# Shaping a minibinder against a thioredoxin family protein

The target was a thioredoxin family protein from an uncultured Sneathia species, possibly one domain of a longer chain. Its binding site comprised two helical segments and nearby loops, with hydrophobic side chains flanked by charged ones.

Target sequence: MKKVLLIALLNMLAFSQVTYCKIIEYNKGNDTVELYKTLTQNKKIIVEFYSPTCEPCKRMSVTLNEIQDKIKYDIIKINYRKYNNISELYDINSVPRIIVFENGKPTKQIRGAWDNKYLIENLK

Starting binder, 64 residues: SAEAGREAVELLERYKREFGLSDREVYRALKQLVKAADVEEFRRRVARLKSADDVRAFVRELEQ

Computed backbone of the complex, before any changes:
């Protein structure tokens, strides 16, 4: 009886460890085709523009990893200098920048680095 | 419609392979799709394009 209960608890814990949010590094083409498909195929999805040398971006990366299990929607990270066509399309001239997309349309922008509470409340 | 937009992009992706378009050329067409007032008409026009020069002319027209 104890062993069966323990196995059931371990299985339930394994299921509960599945994250709601995947954080995905964008690595497709600079023609923007794959991003467009992804944005239009999801009811809601989050894009974070960053630069590897941006200190506020590094802080935001830590924060997003800490709150990952509290966000329901996937996050696509895009290096805004590497993917200059995407940056031009969305007028990204400073980072970090978050854009929330709903059915392919931008509905919210967050500029700069923010703490756990702010990001959880604004990315629900 | 989002479905019409994805169909247009799939056509552009096919044309990239078949006509030898650059990343920049496909991006320029996609930028016009994002700006289009009538996505269904954009898709219909893209479907009729037969060459790289057709794609380039179509995009230049919309950029004016």
């Amino acid at each position: 009886m104890k062993k069966v209960l323990l196995i059931a608890l371990l299985n339930m814990l394994a299921f509960s460890q599945v994250t709601y949010c995947k954080i995905i590094e964008y690595n497709k083409g600079n023609d923007t085709v794959e991003l467009y498909k992804t944005l239009t195929q999801n009811k809601k999805i989050i894009v974070e523009f960053y630069s590897p040398t941006c200190e506020p971006c590094k802080r935001m990366s830590v924060t997003l990893n800490e709150i990952q299990d509290k966000i329901k929607y996937d996050i696509i990270k895009i290096n805004y200098r590497k993917y200059n066509n995407i940056s031009e399309l969305y007028d990204i001239n400073s980072v970090p920048r978050i854009i929330v997309f709903e059915n392919g349309k931008p509905t919210k922008q967050i500029r700069g680095a923010w703490d756990n509470k702010y990001l959880i409340e604004n990315l629900k | 419609s989002a479905e019409a937009g994805r169909e247009a992009v799939e056509l552009l992706e096919r044309y990239k392979r078949e006509f030898g378009l650059s990343d920049r050329e496909v991006y320029r067409a996609l930028k016009q799709l994002v700006k289009a007032a009538d996505v269904e008409e954009f898709r219909r026009r893209v479907a009729r394009l037969k060459s790289a020069d057709d794609v380039r002319a179509f995009v230049r027209e919309l950029e004016q």

The structures and changes in binding described here were all computed rather than measured.

Binder helix 1 initially lay along target residues Val33 to Gln41, while helix 2 reached target Asp31 to Tyr36 and Asn85 to Leu89. Each design was made from, and compared with, the best so far, called the reference. Mutations always refer to the binder.

## 1. Leu33Phe

All told, the Leu33Phe variant was predicted to bind far more weakly. Like the leucine in helix 2, phenylalanine packed against target Tyr36. New backbone hydrogen bonds reached target Lys105, but binder Arg6 and Tyr27 lost theirs to target Thr40 and Glu88. The larger ring may have displaced the binder.

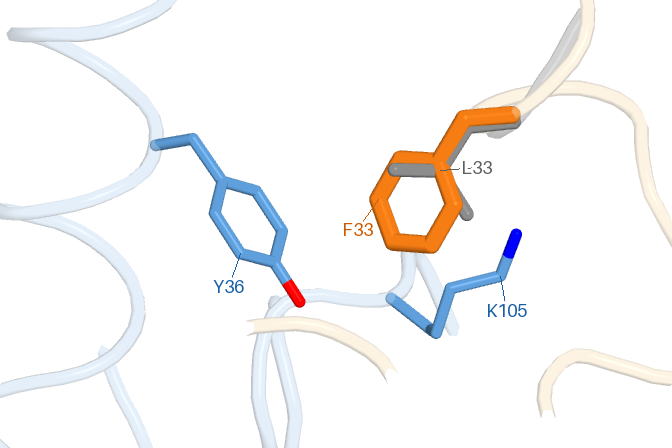
Leu33Phe beside target Tyr36 and Lys105, with the old side chain gray, the new one orange and target residues blue. In every panel, a dashed line is a polar contact in that particular model; some don't hold up in repeat predictions, and the text doesn't count them.

## 2. Val9Ala and Leu33Gln

Together, Val9Ala and Leu33Gln were predicted to underperform the reference badly. Valine, in helix 1, had touched target Val33, Tyr36 and Lys37, and leucine had shared Tyr36. No reliable complex emerged. Both mutations removed hydrophobic surface, so either could have been responsible.

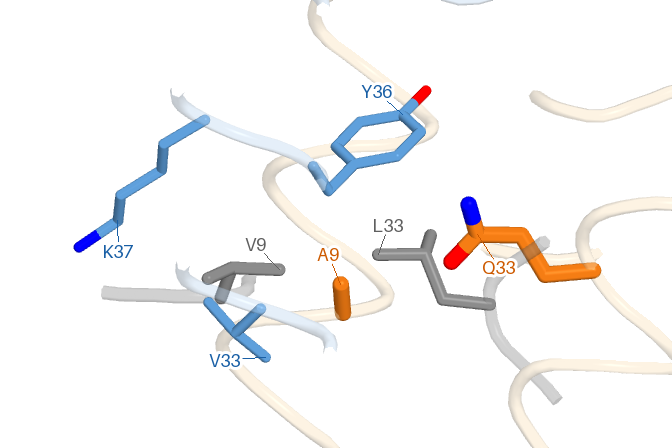
Val9Ala and Leu33Gln near target Val33, Tyr36 and Lys37.

## 3. Val34Ala

With Val34Ala installed, the binder was predicted to be far inferior. This helix 2 valine had bridged target Tyr36 and Leu89, and without it the binder's placement became uncertain. Alanine was probably too short to span them.

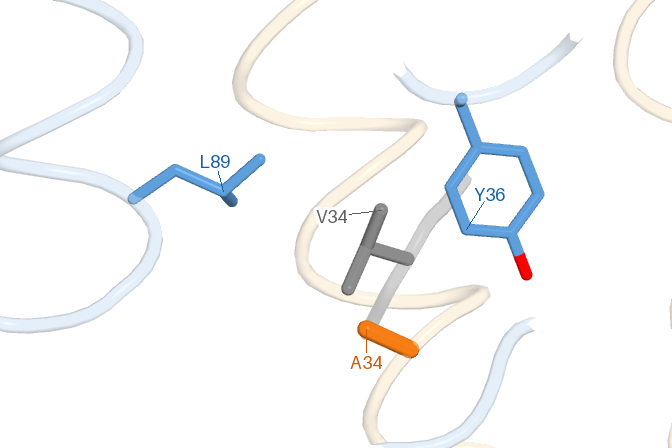
Val34Ala beside target Tyr36 and Leu89.

## 4. Lys16Gly and Leu33Ser

The Lys16Gly and Leu33Ser variant was expected to bind much more weakly. It gave up the side chains that had formed a salt bridge from helix 1 to target Asp31 and packed on target Tyr36, and it docked unconvincingly. Glycine may also have loosened the helix.

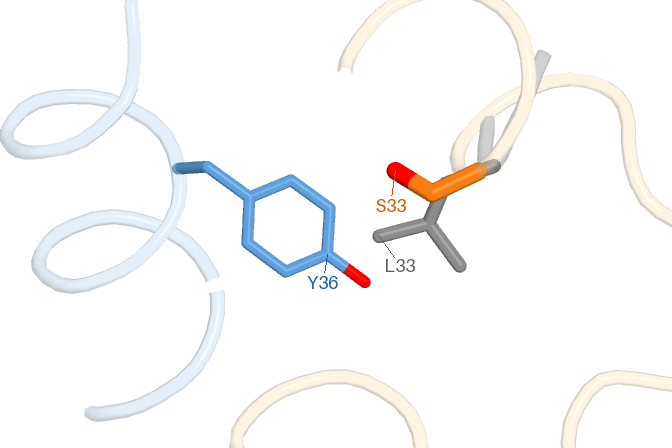
Leu33Ser and target Tyr36, overlaid on the reference pose.

## 5. Glu13Arg and Leu30Arg

Glu13Arg with Leu30Arg fell far below the reference in predicted binding. The helix 1 glutamate had paired with target Lys37, while the helix 2 leucine had nestled against target Thr32, Val33 and Tyr36. No dependable pose remained. A charge in that largely nonpolar patch was plausibly costly, although neither mutation was isolated.

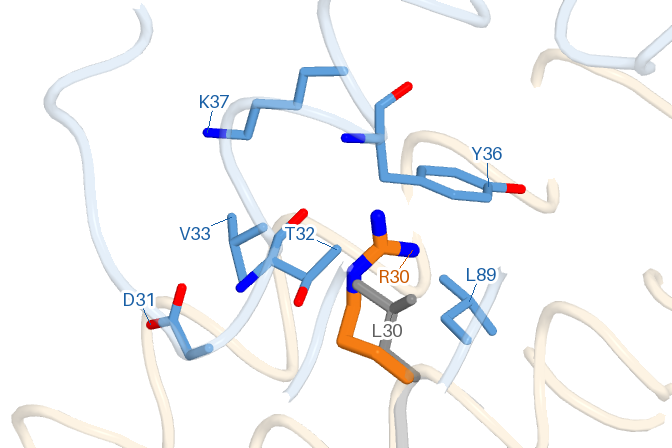
Leu30Arg among target Asp31, Thr32, Val33, Tyr36, Lys37 and Leu89, overlaid on the reference pose.

## 6. Tyr27Phe

With Tyr27Phe in place, the binder was predicted to be superior, and it became the reference. The helix 2 tyrosine had hydrogen-bonded to target Glu88 and the Asn85 backbone. Phenylalanine instead packed on target Thr32, Glu88 and Leu89, and binder Leu30 also reached Leu89. Removing the hydroxyl apparently allowed nonpolar packing worth more than those bonds.

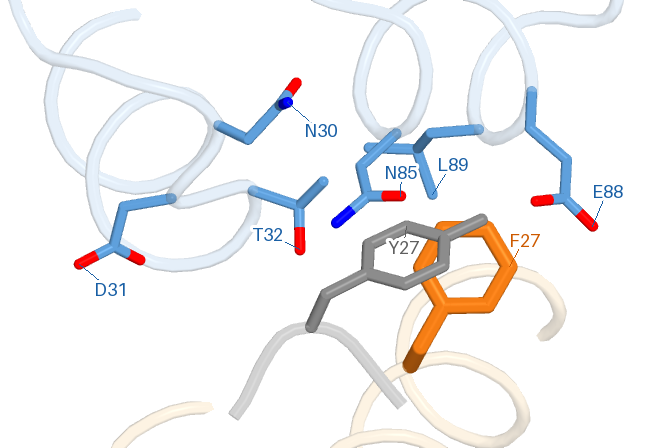
Tyr27Phe among target Asn30, Asp31, Thr32, Asn85, Glu88 and Leu89.

## 7. Gly5Arg and Glu13Arg

Overall, the variant with Gly5Arg and Glu13Arg, both in helix 1, was predicted to bind far more weakly. Glycine had only grazed target Tyr36, whereas Arg5 hydrogen-bonded to it and touched target Lys105. Arg13 paired with target Glu34 but sat near the like-charged Lys37. Binder Leu30 lost target Leu89, suggesting that the new polar contacts came at the expense of packing.

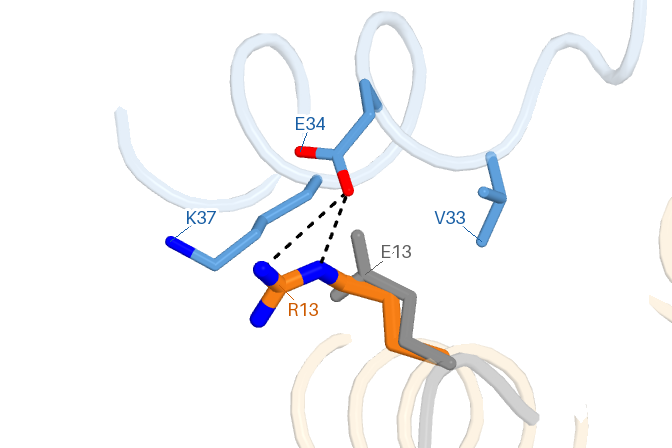
Glu13Arg beside target Val33, Glu34 and Lys37.

## 8. Arg6Leu and Phe27Lys

Arg6Leu combined with Phe27Lys was predicted to underperform the reference. In helix 1, Leu6 still touched target Thr40 but could not reproduce arginine's hydrogen bonds to it. Lys27 bonded to target Asn85 and Glu88 but lost the ring's contact with Leu89. Either loss might have outweighed the gains.

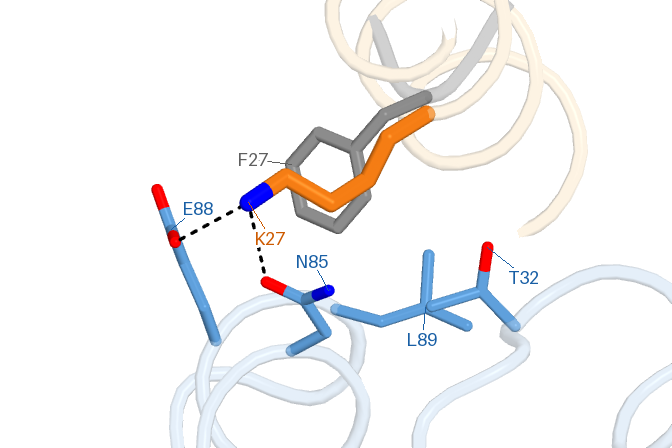
Phe27Lys near target Thr32, Asn85, Glu88 and Leu89.

## 9. Val34Gly

With Val34Gly introduced, the modelled binder was far inferior. Valine had contacted target Tyr36, Leu89 and Tyr90, while glycine yielded no trustworthy pose. As with alanine, the likely cause was an unfilled hydrophobic space.

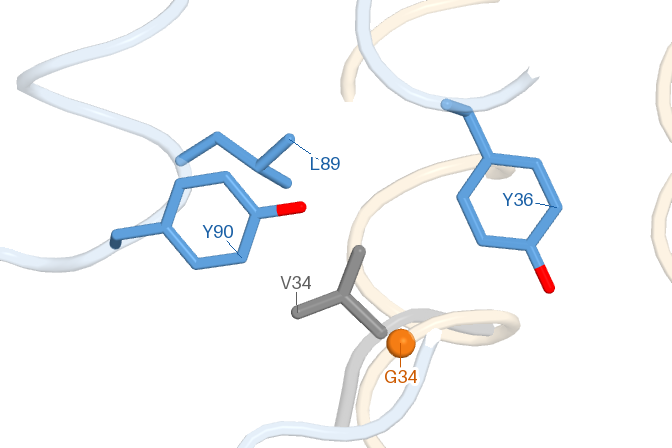
Val34Gly near target Tyr36, Leu89 and Tyr90.

## 10. Glu13Met and Arg24Tyr

On balance, the Glu13Met and Arg24Tyr variant was predicted to bind more weakly. Methionine kept the contact with target Val33 but not the salt bridge to Lys37. In helix 2, tyrosine found no stable partner where arginine had paired with target Glu88. Binder Lys31 took up that pairing, apparently without offsetting the losses.

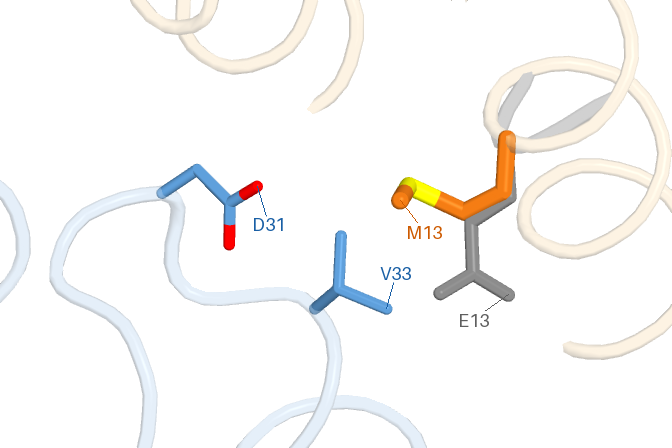
Glu13Met near target Asp31 and Val33.

## 11. Ala2Leu

Ala2Leu was predicted to underperform the reference by a wide margin. At the start of helix 1, both side chains touched target Thr40 and Asn103, so local contacts did not explain the result. Farther away, binder Val9 lost target Lys37 and binder Val34 lost target Tyr36, hinting at a shifted pose.

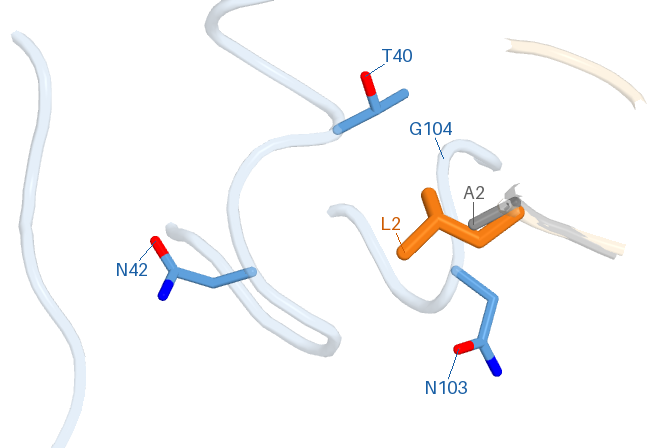
Ala2Leu among target Thr40, Asn42, Asn103 and Gly104.

## 12. Glu13Arg and Leu30Val

With Glu13Arg and Leu30Val installed, the binder was predicted to be superior and replaced the reference. Arg13 formed salt bridges with target Asp31 and Glu34, while binder Glu10 took over target Lys37. Val30 lost target Val33 but kept Thr32, Tyr36 and Leu89. Arg13 had also appeared in two poorly rated designs, so its companions seemed to matter, and neither mutation could be credited alone.

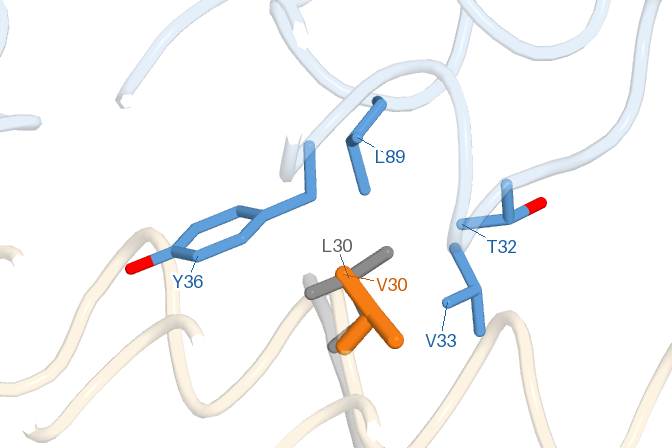
Leu30Val among target Thr32, Val33, Tyr36 and Leu89.

## 13. Leu33Tyr

All told, the Leu33Tyr variant was expected to bind far more weakly. Leucine had rested on target Tyr36, but its replacement left the complex poorly defined. Together with the phenylalanine result, this suggested that an aromatic ring fitted badly here.

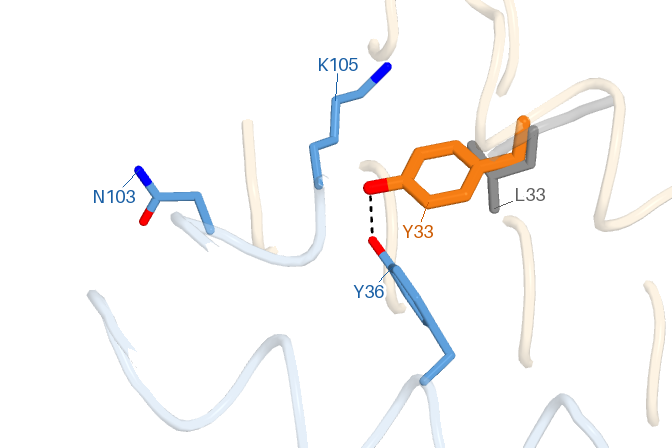
Leu33Tyr near target Tyr36, Asn103 and Lys105.

## 14. Glu10Asp and Val30Tyr

Glu10Asp with Val30Tyr trailed the reference heavily in predicted binding. The shorter acid in helix 1 retained the salt bridge to target Lys37 but no longer packed against it. Tyr30 touched only target Val33, abandoning Thr32, Tyr36 and Leu89. The ring may have been too bulky, though the aspartate could also have contributed.

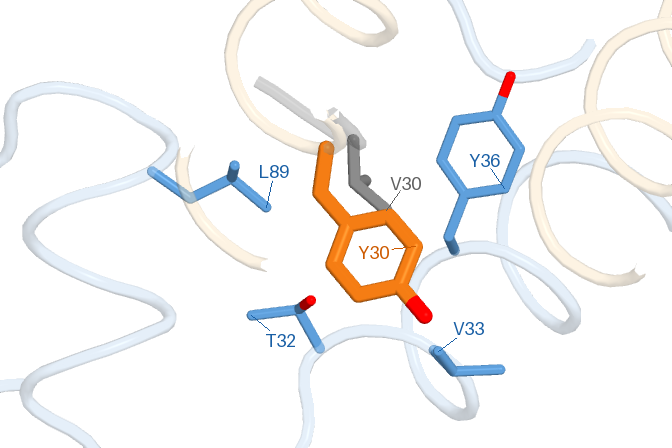
Val30Tyr near target Thr32, Val33, Tyr36 and Leu89.

## 15. Glu10Pro and Arg13Phe

Carrying Glu10Pro and Arg13Phe, the binder was predicted to be far inferior. The old residues had supplied salt bridges to target Lys37, Asp31 and Glu34, which neither replacement could form, and no credible pose was found. Proline may also have distorted helix 1.

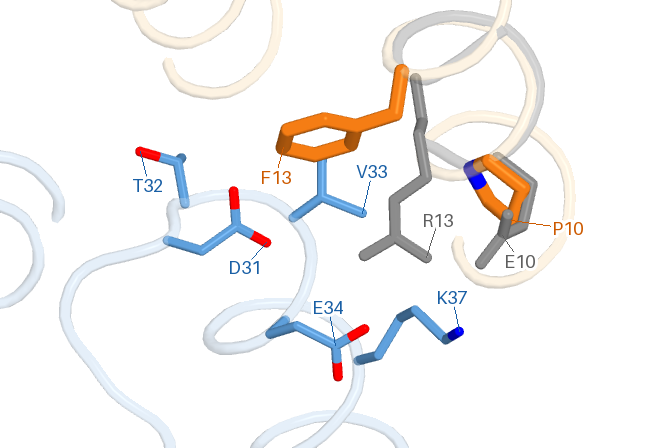
Glu10Pro and Arg13Phe near target Asp31, Thr32, Val33, Glu34 and Lys37, overlaid on the reference pose.

## 16. Ala2Leu and Ala37Leu

Overall, the Ala2Leu and Ala37Leu variant was predicted to bind more strongly and became the reference. Leu2 touched target Thr40 as well as Asn103, and binder Arg6 gained a hydrogen bond to Thr40. In a binder loop, Leu37 made no lasting contact, losing alanine's backbone bond to target Lys105. Ala2Leu alone had fared badly in an earlier reference, so either Leu37 or the intervening mutations may have changed its effect.

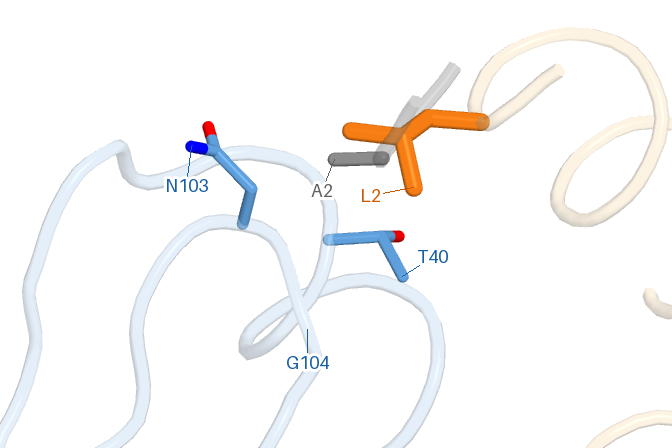
Ala2Leu beside target Thr40, Asn103 and Gly104.

## What the predictions favored

The best design combined Ala2Leu, Glu13Arg, Tyr27Phe, Leu30Val and Ala37Leu. It had a confidently modelled interface and was predicted to bind far better than the starting binder.

Final binder: SLEAGREAVELLRRYKREFGLSDREVFRAVKQLVKALDVEEFRRRVARLKSADDVRAFVRELEQ

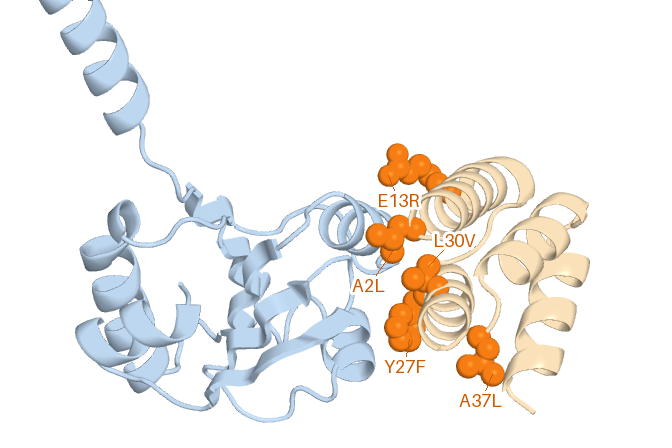
The final complex, with the target pale blue, the binder pale orange and side chains that differ from the start as orange spheres.

The predictions favored a closely fitted hydrophobic core over target Tyr36 and Leu89. On the binder, this meant valine at 9 and 34, leucine at 33, a modest aliphatic residue at 30, and phenylalanine rather than tyrosine at 27.

Around that core, the preferred designs matched the target's polar groups. Binder Arg6 bonded to target Thr40, binder Glu10, Arg13 and Lys16 met target Lys37, Glu34 and Asp31 respectively, and binder Arg24 and Lys31 met target Glu88. Arg13, Leu2 and Leu37 were supported only in combination with other mutations.

The clearest changes to avoid were shrinking binder Val34 and placing an aromatic ring at 33. Paired mutations also argued, less directly, against polar residues at 33, arginine or tyrosine at 30, proline within helix 1, and removing the peripheral salt bridges.